The target was a CRM domain-containing protein from Amylolactobacillus.

Target sequence: MLNGKQKRYLRSLAMKQRATMQVGKAGITEAVIKQLQNEIEKNELLKISLLQNTVVEPAEVQVEIQATDATIEFVQKIGRNMVFYKRATEPKNRNISAHVGKLK

Starting minibinder sequence: SEADERTVRAALKELRSIRASDPQYQTNLNAFRSAAEMMSLPVLRRLEREVEEDGEIDPEAKEAALEILREVLAQ

Structure prediction before any mutation:
Amino acid sequence: MLNGKQKRYLRSLAMKQRATMQVGKAGITEAVIKQLQNEIEKNELLKISLLQNTVVEPAEVQVEIQATDATIEFVQKIGRNMVFYKRATEPKNRNISAHVGKLK
Amino acid sequence: SEADERTVRAALKELRSIRASDPQYQTNLNAFRSAAEMMSLPVLRRLEREVEEDGEIDPEAKEAALEILREVLAQ
Repeated sequence: MLNGKQKRYLRSLAMKQRATMQVGKAGITEAVIKQLQNEIEKNELLKISLLQNTVVEPAEVQVEIQATDATIEFVQKIGRNMVFYKRATEPKNRNISAHVGKLK
Repeated sequence: SEADERTVRAALKELRSIRASDPQYQTNLNAFRSAAEMMSLPVLRRLEREVEEDGEIDPEAKEAALEILREVLAQ
């Protein structure tokens, strides 16, 4: 579970990133979940954009994502963007988590 | 609304999967708390009612979820 310092660091990184995934009219589908799992494993920090044509609400999105994997942590909501974090299982992908682990 | 209904149903489904015997029990409850903090008041009130009346949620998980919902509602 992330502490306050770790969350502040992740939020600062997320402010600089563009959303790499989009959620549209179809909502949180199996394809979206699979793409999310692949991207969060590779990059550890994931920003998704809730397109204006989507009917899903942020709370619904968070429940569905965390039902898939409860270790995926919610970092923040920035307008229509939601930011999630998970430490990668592959050591070669632990670029962000390597620094997060030093923040106590 | 329909979005509220979907959120309540998704939350109930998640809660029914949580078992006190699961090594990930506390992680699952923490995830539920995080989601509950994002829910609107109408959703929280309805979910509290639905959880109280639900017969499929593990009894220990049910008690913990109700405590979480009531704490979030008190904020």

All structures and outcomes described here were computed predictions, and none was confirmed by experiment.

## A3V+T27R

The first candidate, A3V+T27R, was predicted to destabilize the complex severely. On binder helix 1, A3 had only grazed target V55, E57 and E60, while T27 on helix 2 had rested against target A70 and T71. The mutant could not be placed reliably, and either larger side chain might have been responsible.

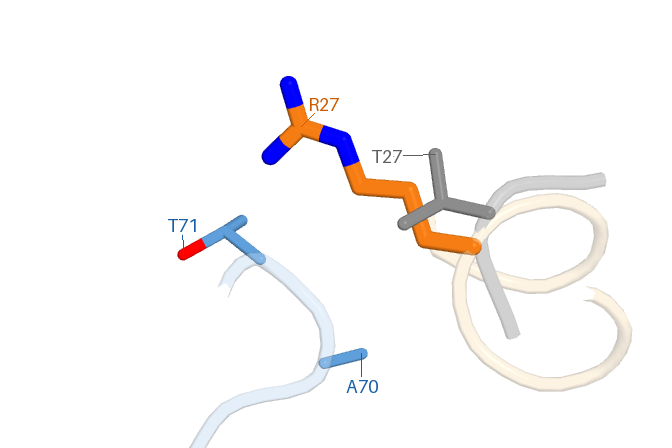
T27R beside target A70 and T71, with the old side chain gray, the new one orange and target residues blue. Each close-up shows one of several predicted models, with close polar atoms joined by dashes; the description keeps to bonds found in a majority of the models.

## A35Q

A35Q, on helix 2, was expected to reduce affinity sharply. The alanine had made light contact with target Q62, V63 and Q66. No dependable binding arrangement emerged with glutamine in this sequence, so there were no new contacts to explain the loss.

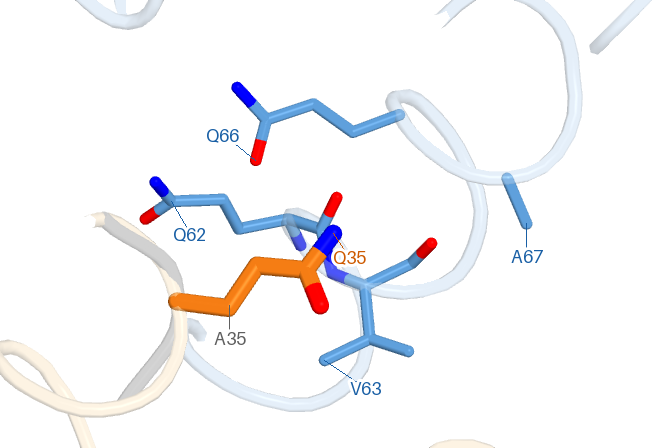
A35Q overlaid on the parent's pose, near target Q62, V63, Q66 and A67.

## A35R+M38Q

Large destabilization was predicted for A35R+M38Q. Binder M38, on helix 2, had lain across a mostly nonpolar patch of target P58, A59, Q62, F74 and M82. A polar amide may have suited that patch less well, but the candidate's placement was uncertain, and the arginine could also have contributed.

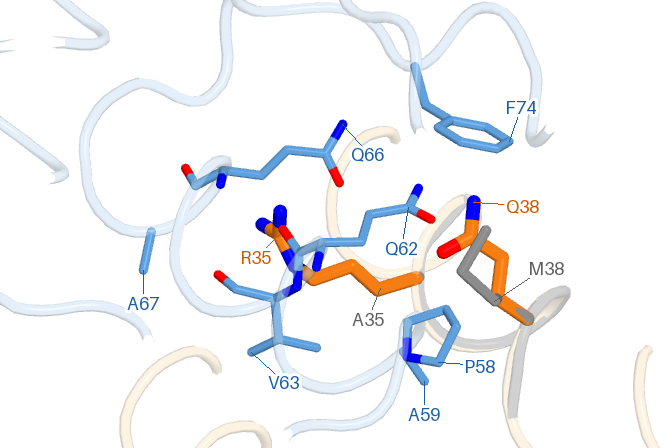
A35R+M38Q overlaid on the parent's pose, with target residues including P58, Q62, V63 and F74.

## M38G

M38G was expected to reduce affinity greatly, and the binder no longer had a well-defined position. Glycine removed the side chain that had reached target F74 and M82, and it also tends to loosen helices. Either effect could have accounted for the result.

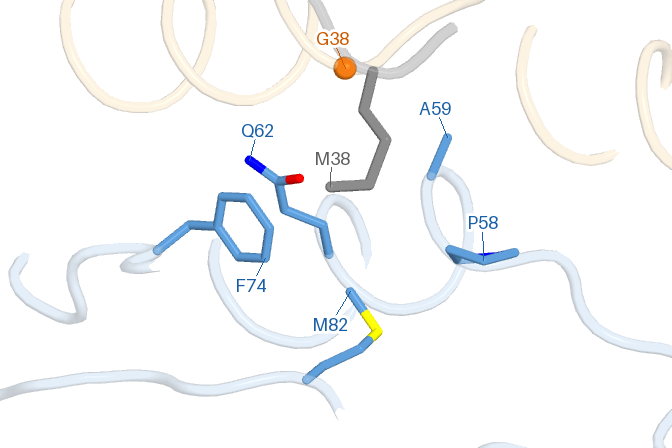
M38G facing target P58, A59, Q62, F74 and M82.

## R6L

R6L, on helix 1, was predicted to destabilize the complex strongly. The arginine had hydrogen-bonded to the backbone of target V55 and lain against target E60, forming a salt bridge. Leucine can supply neither polar interaction, which plausibly explained why no convincing complex was modelled.

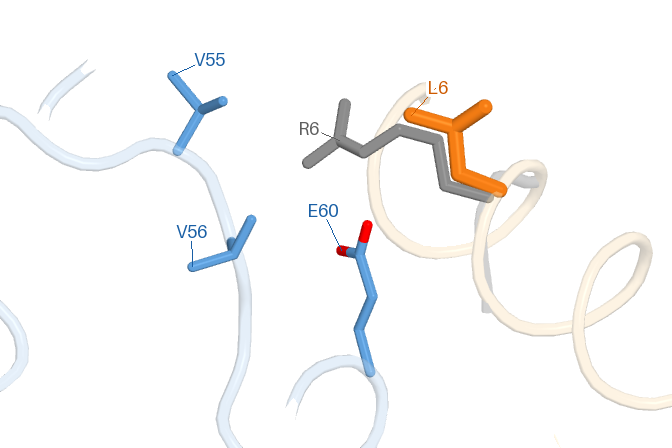
R6L overlaid on the parent's pose, beside target V55, V56 and E60.

## T7I+M39F

T7I+M39F was predicted to stabilize the complex and became the parent sequence. On helix 1, T7 had touched target A59, whereas I7 leaned on target E60. In the loop after helix 2, F39 settled against target A59 and V63, which methionine had only brushed. Added nonpolar contact probably outweighed the loss of packing between binder E14 and target A67, although neither mutation was tested alone.

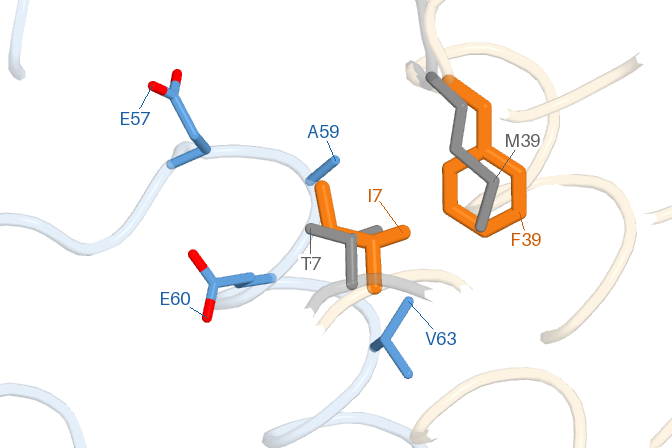
T7I+M39F with target E57, A59, E60 and V63.

## E14F

E14F was expected to enhance affinity greatly and was carried forward. The glutamate, on helix 1, had scarcely reached target V63, while phenylalanine packed against target A67. An exposed alanine offers a small nonpolar surface, which an aromatic ring probably covered more favorably than a charged carboxylate could.

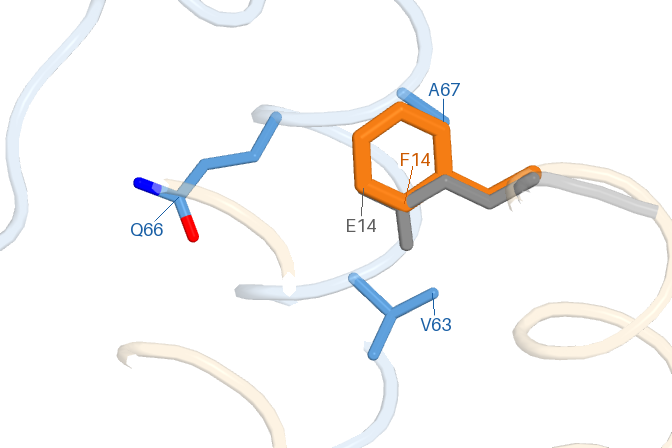
E14F alongside target V63, Q66 and A67.

## M38L

M38L was predicted to destabilize the complex relative to the new parent sequence. Leucine kept target P58 and A59 and picked up Q62, but lost the strand residues F74 and M82. Binder A35 also lost its packing against target V63. The shorter, branched side chain apparently lacked methionine's reach, though that need not have been the whole cause.

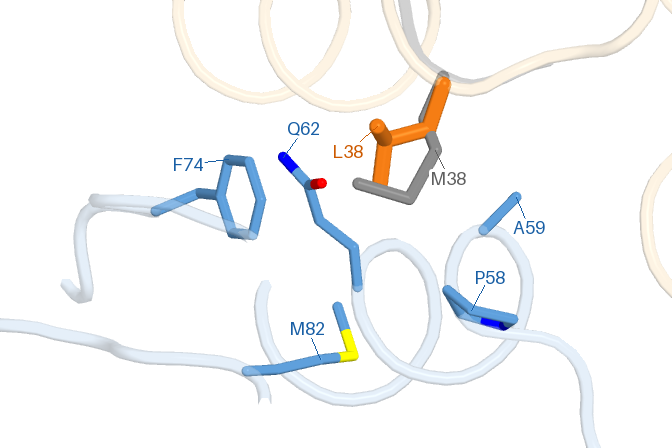
M38L among target P58, A59, Q62, F74 and M82.

## R6H+S34Q

A steep reduction in affinity was expected from R6H+S34Q. Histidine still touched target E60, but lost the salt bridge and the hydrogen bond to target V55. On helix 2, Q34 kept the backbone hydrogen bond with target Q62 while trading serine's other bond to Q62 for one to target Q66. Both mutations disturbed polar interactions, so neither could be singled out.

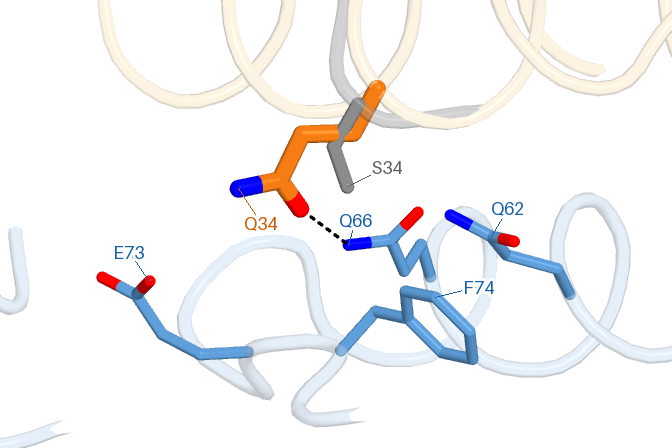
S34Q with target Q62, Q66, E73 and F74.

## N30E+A35L

N30E+A35L was predicted to destabilize the complex substantially. Binder position 30, on helix 2, still met target M1, and position 35 still met target Q62 and V63. Packing even increased elsewhere, so the contacts did not explain the outcome.

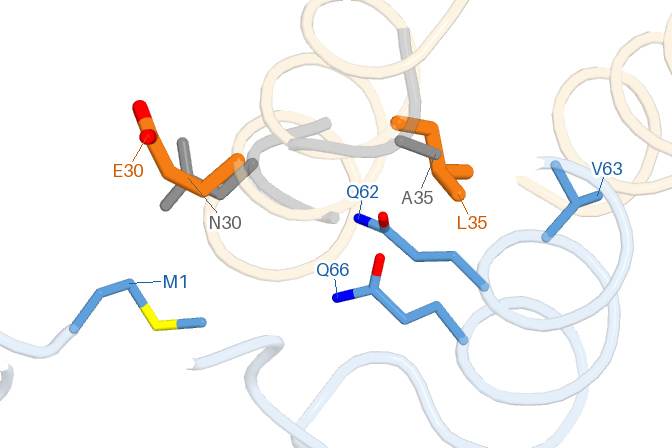
N30E+A35L near target M1, Q62, V63 and Q66.

## N30E+A31I

For N30E+A31I, expected affinity fell sharply, and the binder could not be positioned with confidence. Binder A31 had sat against target Q66 and A70, where a bulky isoleucine may not have fitted. However, N30E was shared with the previous candidate and could have harmed both.

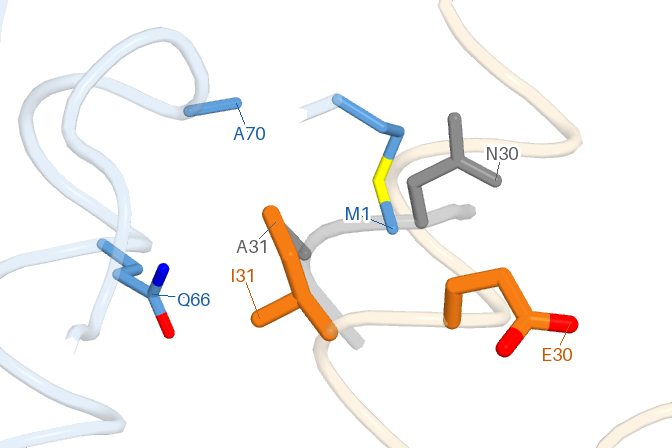
N30E+A31I beside target M1, Q66 and A70.

## N30L+M38Q

N30L+M38Q left predicted stability essentially unchanged and was not kept. L30 maintained contact with target M1, Q38 retained only target F74, and binder F14 gained target Q66. Methionine's broad packing was therefore not indispensable here, although the leucine or the new F14 contact might have offset a cost.

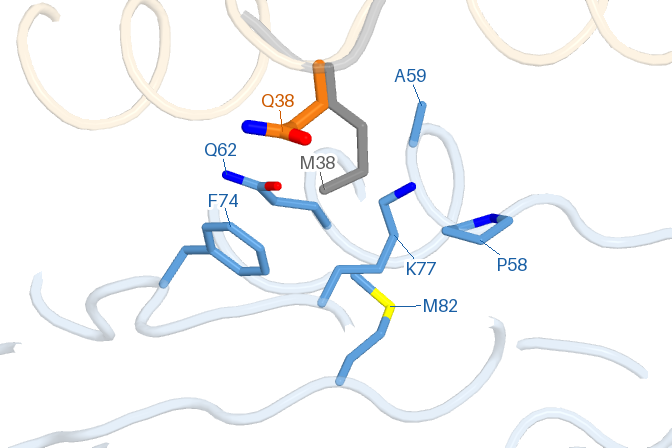
M38Q with target P58, A59, Q62, F74, K77 and M82.

## A11V+A31V

A11V+A31V was predicted to destabilize the complex severely, leaving no trustworthy bound structure. Binder A11, on helix 1, had only skimmed target V63. This second loss with a branched residue at binder position 31 suggested little room against target Q66 and A70, but A11V and valine's weak helix preference were also possible causes.

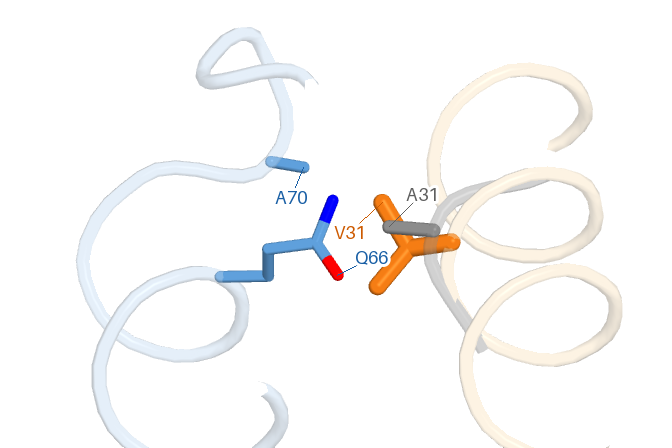
A31V facing target Q66 and A70.

## N28Q

N28Q, on helix 2, made no appreciable difference to expected affinity, and the parent sequence stayed as it was. The longer amide turned a glancing contact with target A70 into closer packing, which apparently added little.

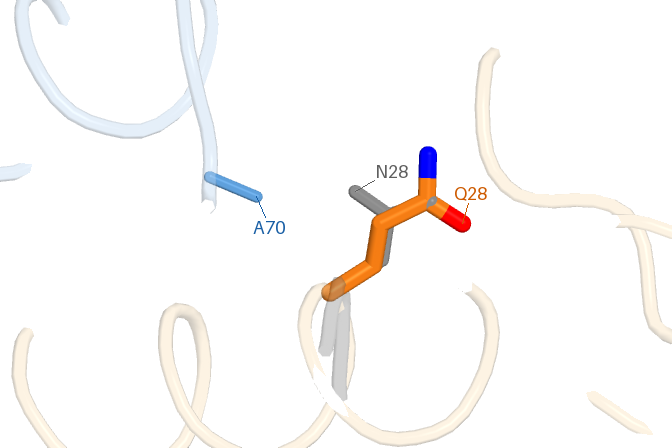
N28Q next to target A70.

## A11M+A35L

A11M+A35L was expected to reduce affinity greatly. M11 reached target V63, and L35 added target Q66 to its neighbors, but packing was lost between binder A31 and target Q66 and between binder M38 and target M82. The added bulk may have shifted helix 2. Both candidates containing A35L fared badly, though neither isolated it.

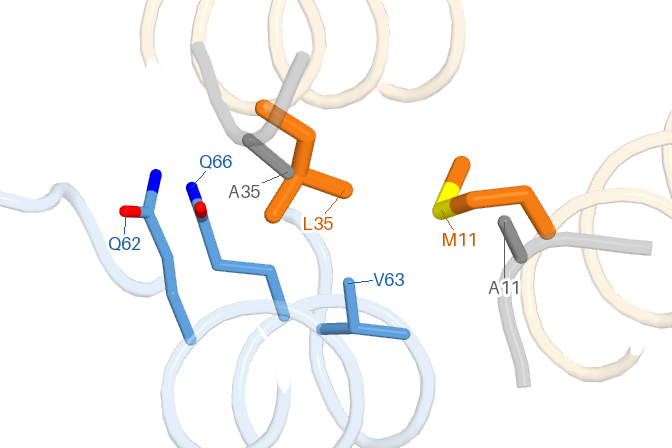
A11M+A35L against target Q62, V63 and Q66.

## A35Q in the current parent sequence

A35Q was now predicted to stabilize the complex and joined the parent sequence. Glutamine preserved packing with target Q62 and V63 and added a hydrogen bond to target Q66. Binder I7 gained target E57 and A59, and binder A10 gained target V63. The same mutation had been strongly unfavorable in the starting sequence, so the intervening T7I, M39F and E14F presumably seated the binder in a way that accommodated it.

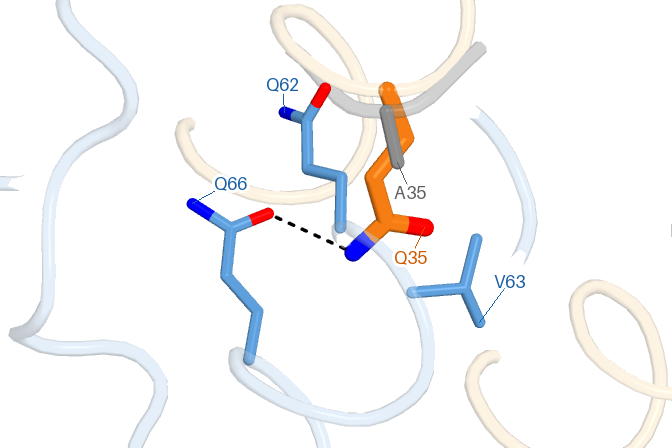
A35Q with target Q62, V63 and Q66.

## Q35M

Q35M was predicted to leave affinity about the same and was not adopted. Methionine lay against target V63 and Q66 without the hydrogen bond. Binder M38 gained target K77, while binder I7, A10 and F14 each lost some packing. Nonpolar contact may have compensated, suggesting that the bond to target Q66 was replaceable.

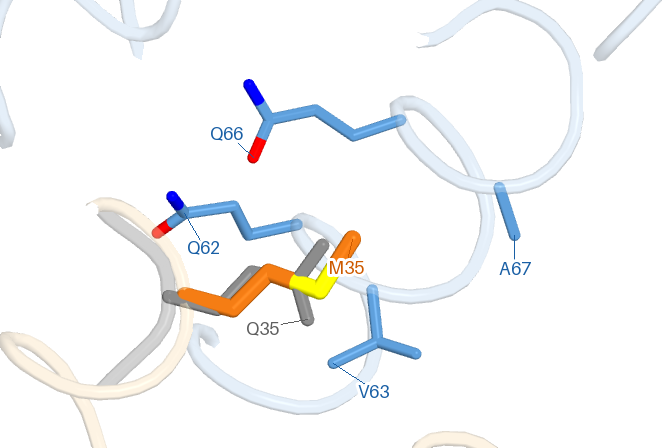
Q35M beside target Q62, V63, Q66 and A67.

## S34L

S34L brought a large predicted destabilization. The backbone hydrogen bond with target Q62 survived, but the bond from the serine hydroxyl disappeared, and binder I7 lost target E57. Together with R6H+S34Q, this suggested that the site needed a small polar side chain able to bond with target Q62.

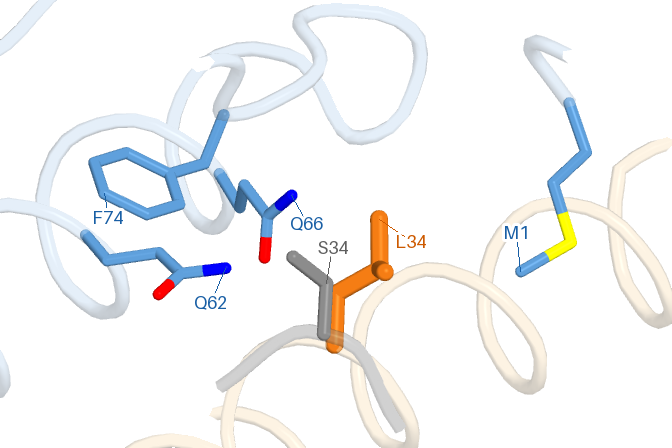
S34L near target M1, Q62, Q66 and F74.

## The final design

The best design carried T7I+E14F+A35Q+M39F and was predicted to form a far more stable complex than the starting binder, with a confidently modelled interface.

Final sequence: SEADERIVRAALKFLRSIRASDPQYQTNLNAFRSQAEMFSLPVLRRLEREVEEDGEIDPEAKEAALEILREVLAQ

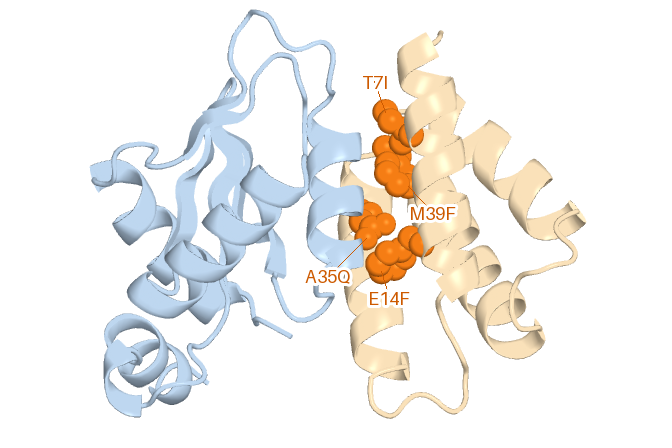
The whole final complex, with the target pale blue, the binder pale orange and side chains changed from the start as orange spheres.

The predictions favored a binder that combined specific polar bonds with nonpolar coverage of the target helix running from P58 to A67. The polar anchors were arginine at binder position 6, engaging target E60 and the V55 backbone, and serine at 34, bonding to target Q62. Coverage came from phenylalanine at 14 over target A67, and from isoleucine at 7 with phenylalanine at 39, tested only together, around target A59, E60 and V63. Methionine at binder position 38 extended the interface to target F74 and M82. Once that packing was present, position 35 suited a long, flexible glutamine or methionine.

The predictions argued most directly against leucine at binder positions 6 or 34 and glycine or leucine at 38. Paired mutations also cast suspicion on enlarging binder A11 or A31, on glutamate at 30, on leucine at 35 and on A3V+T27R. Extra contacts alone did not ensure higher predicted affinity, and a side chain's value could depend on the rest of the interface.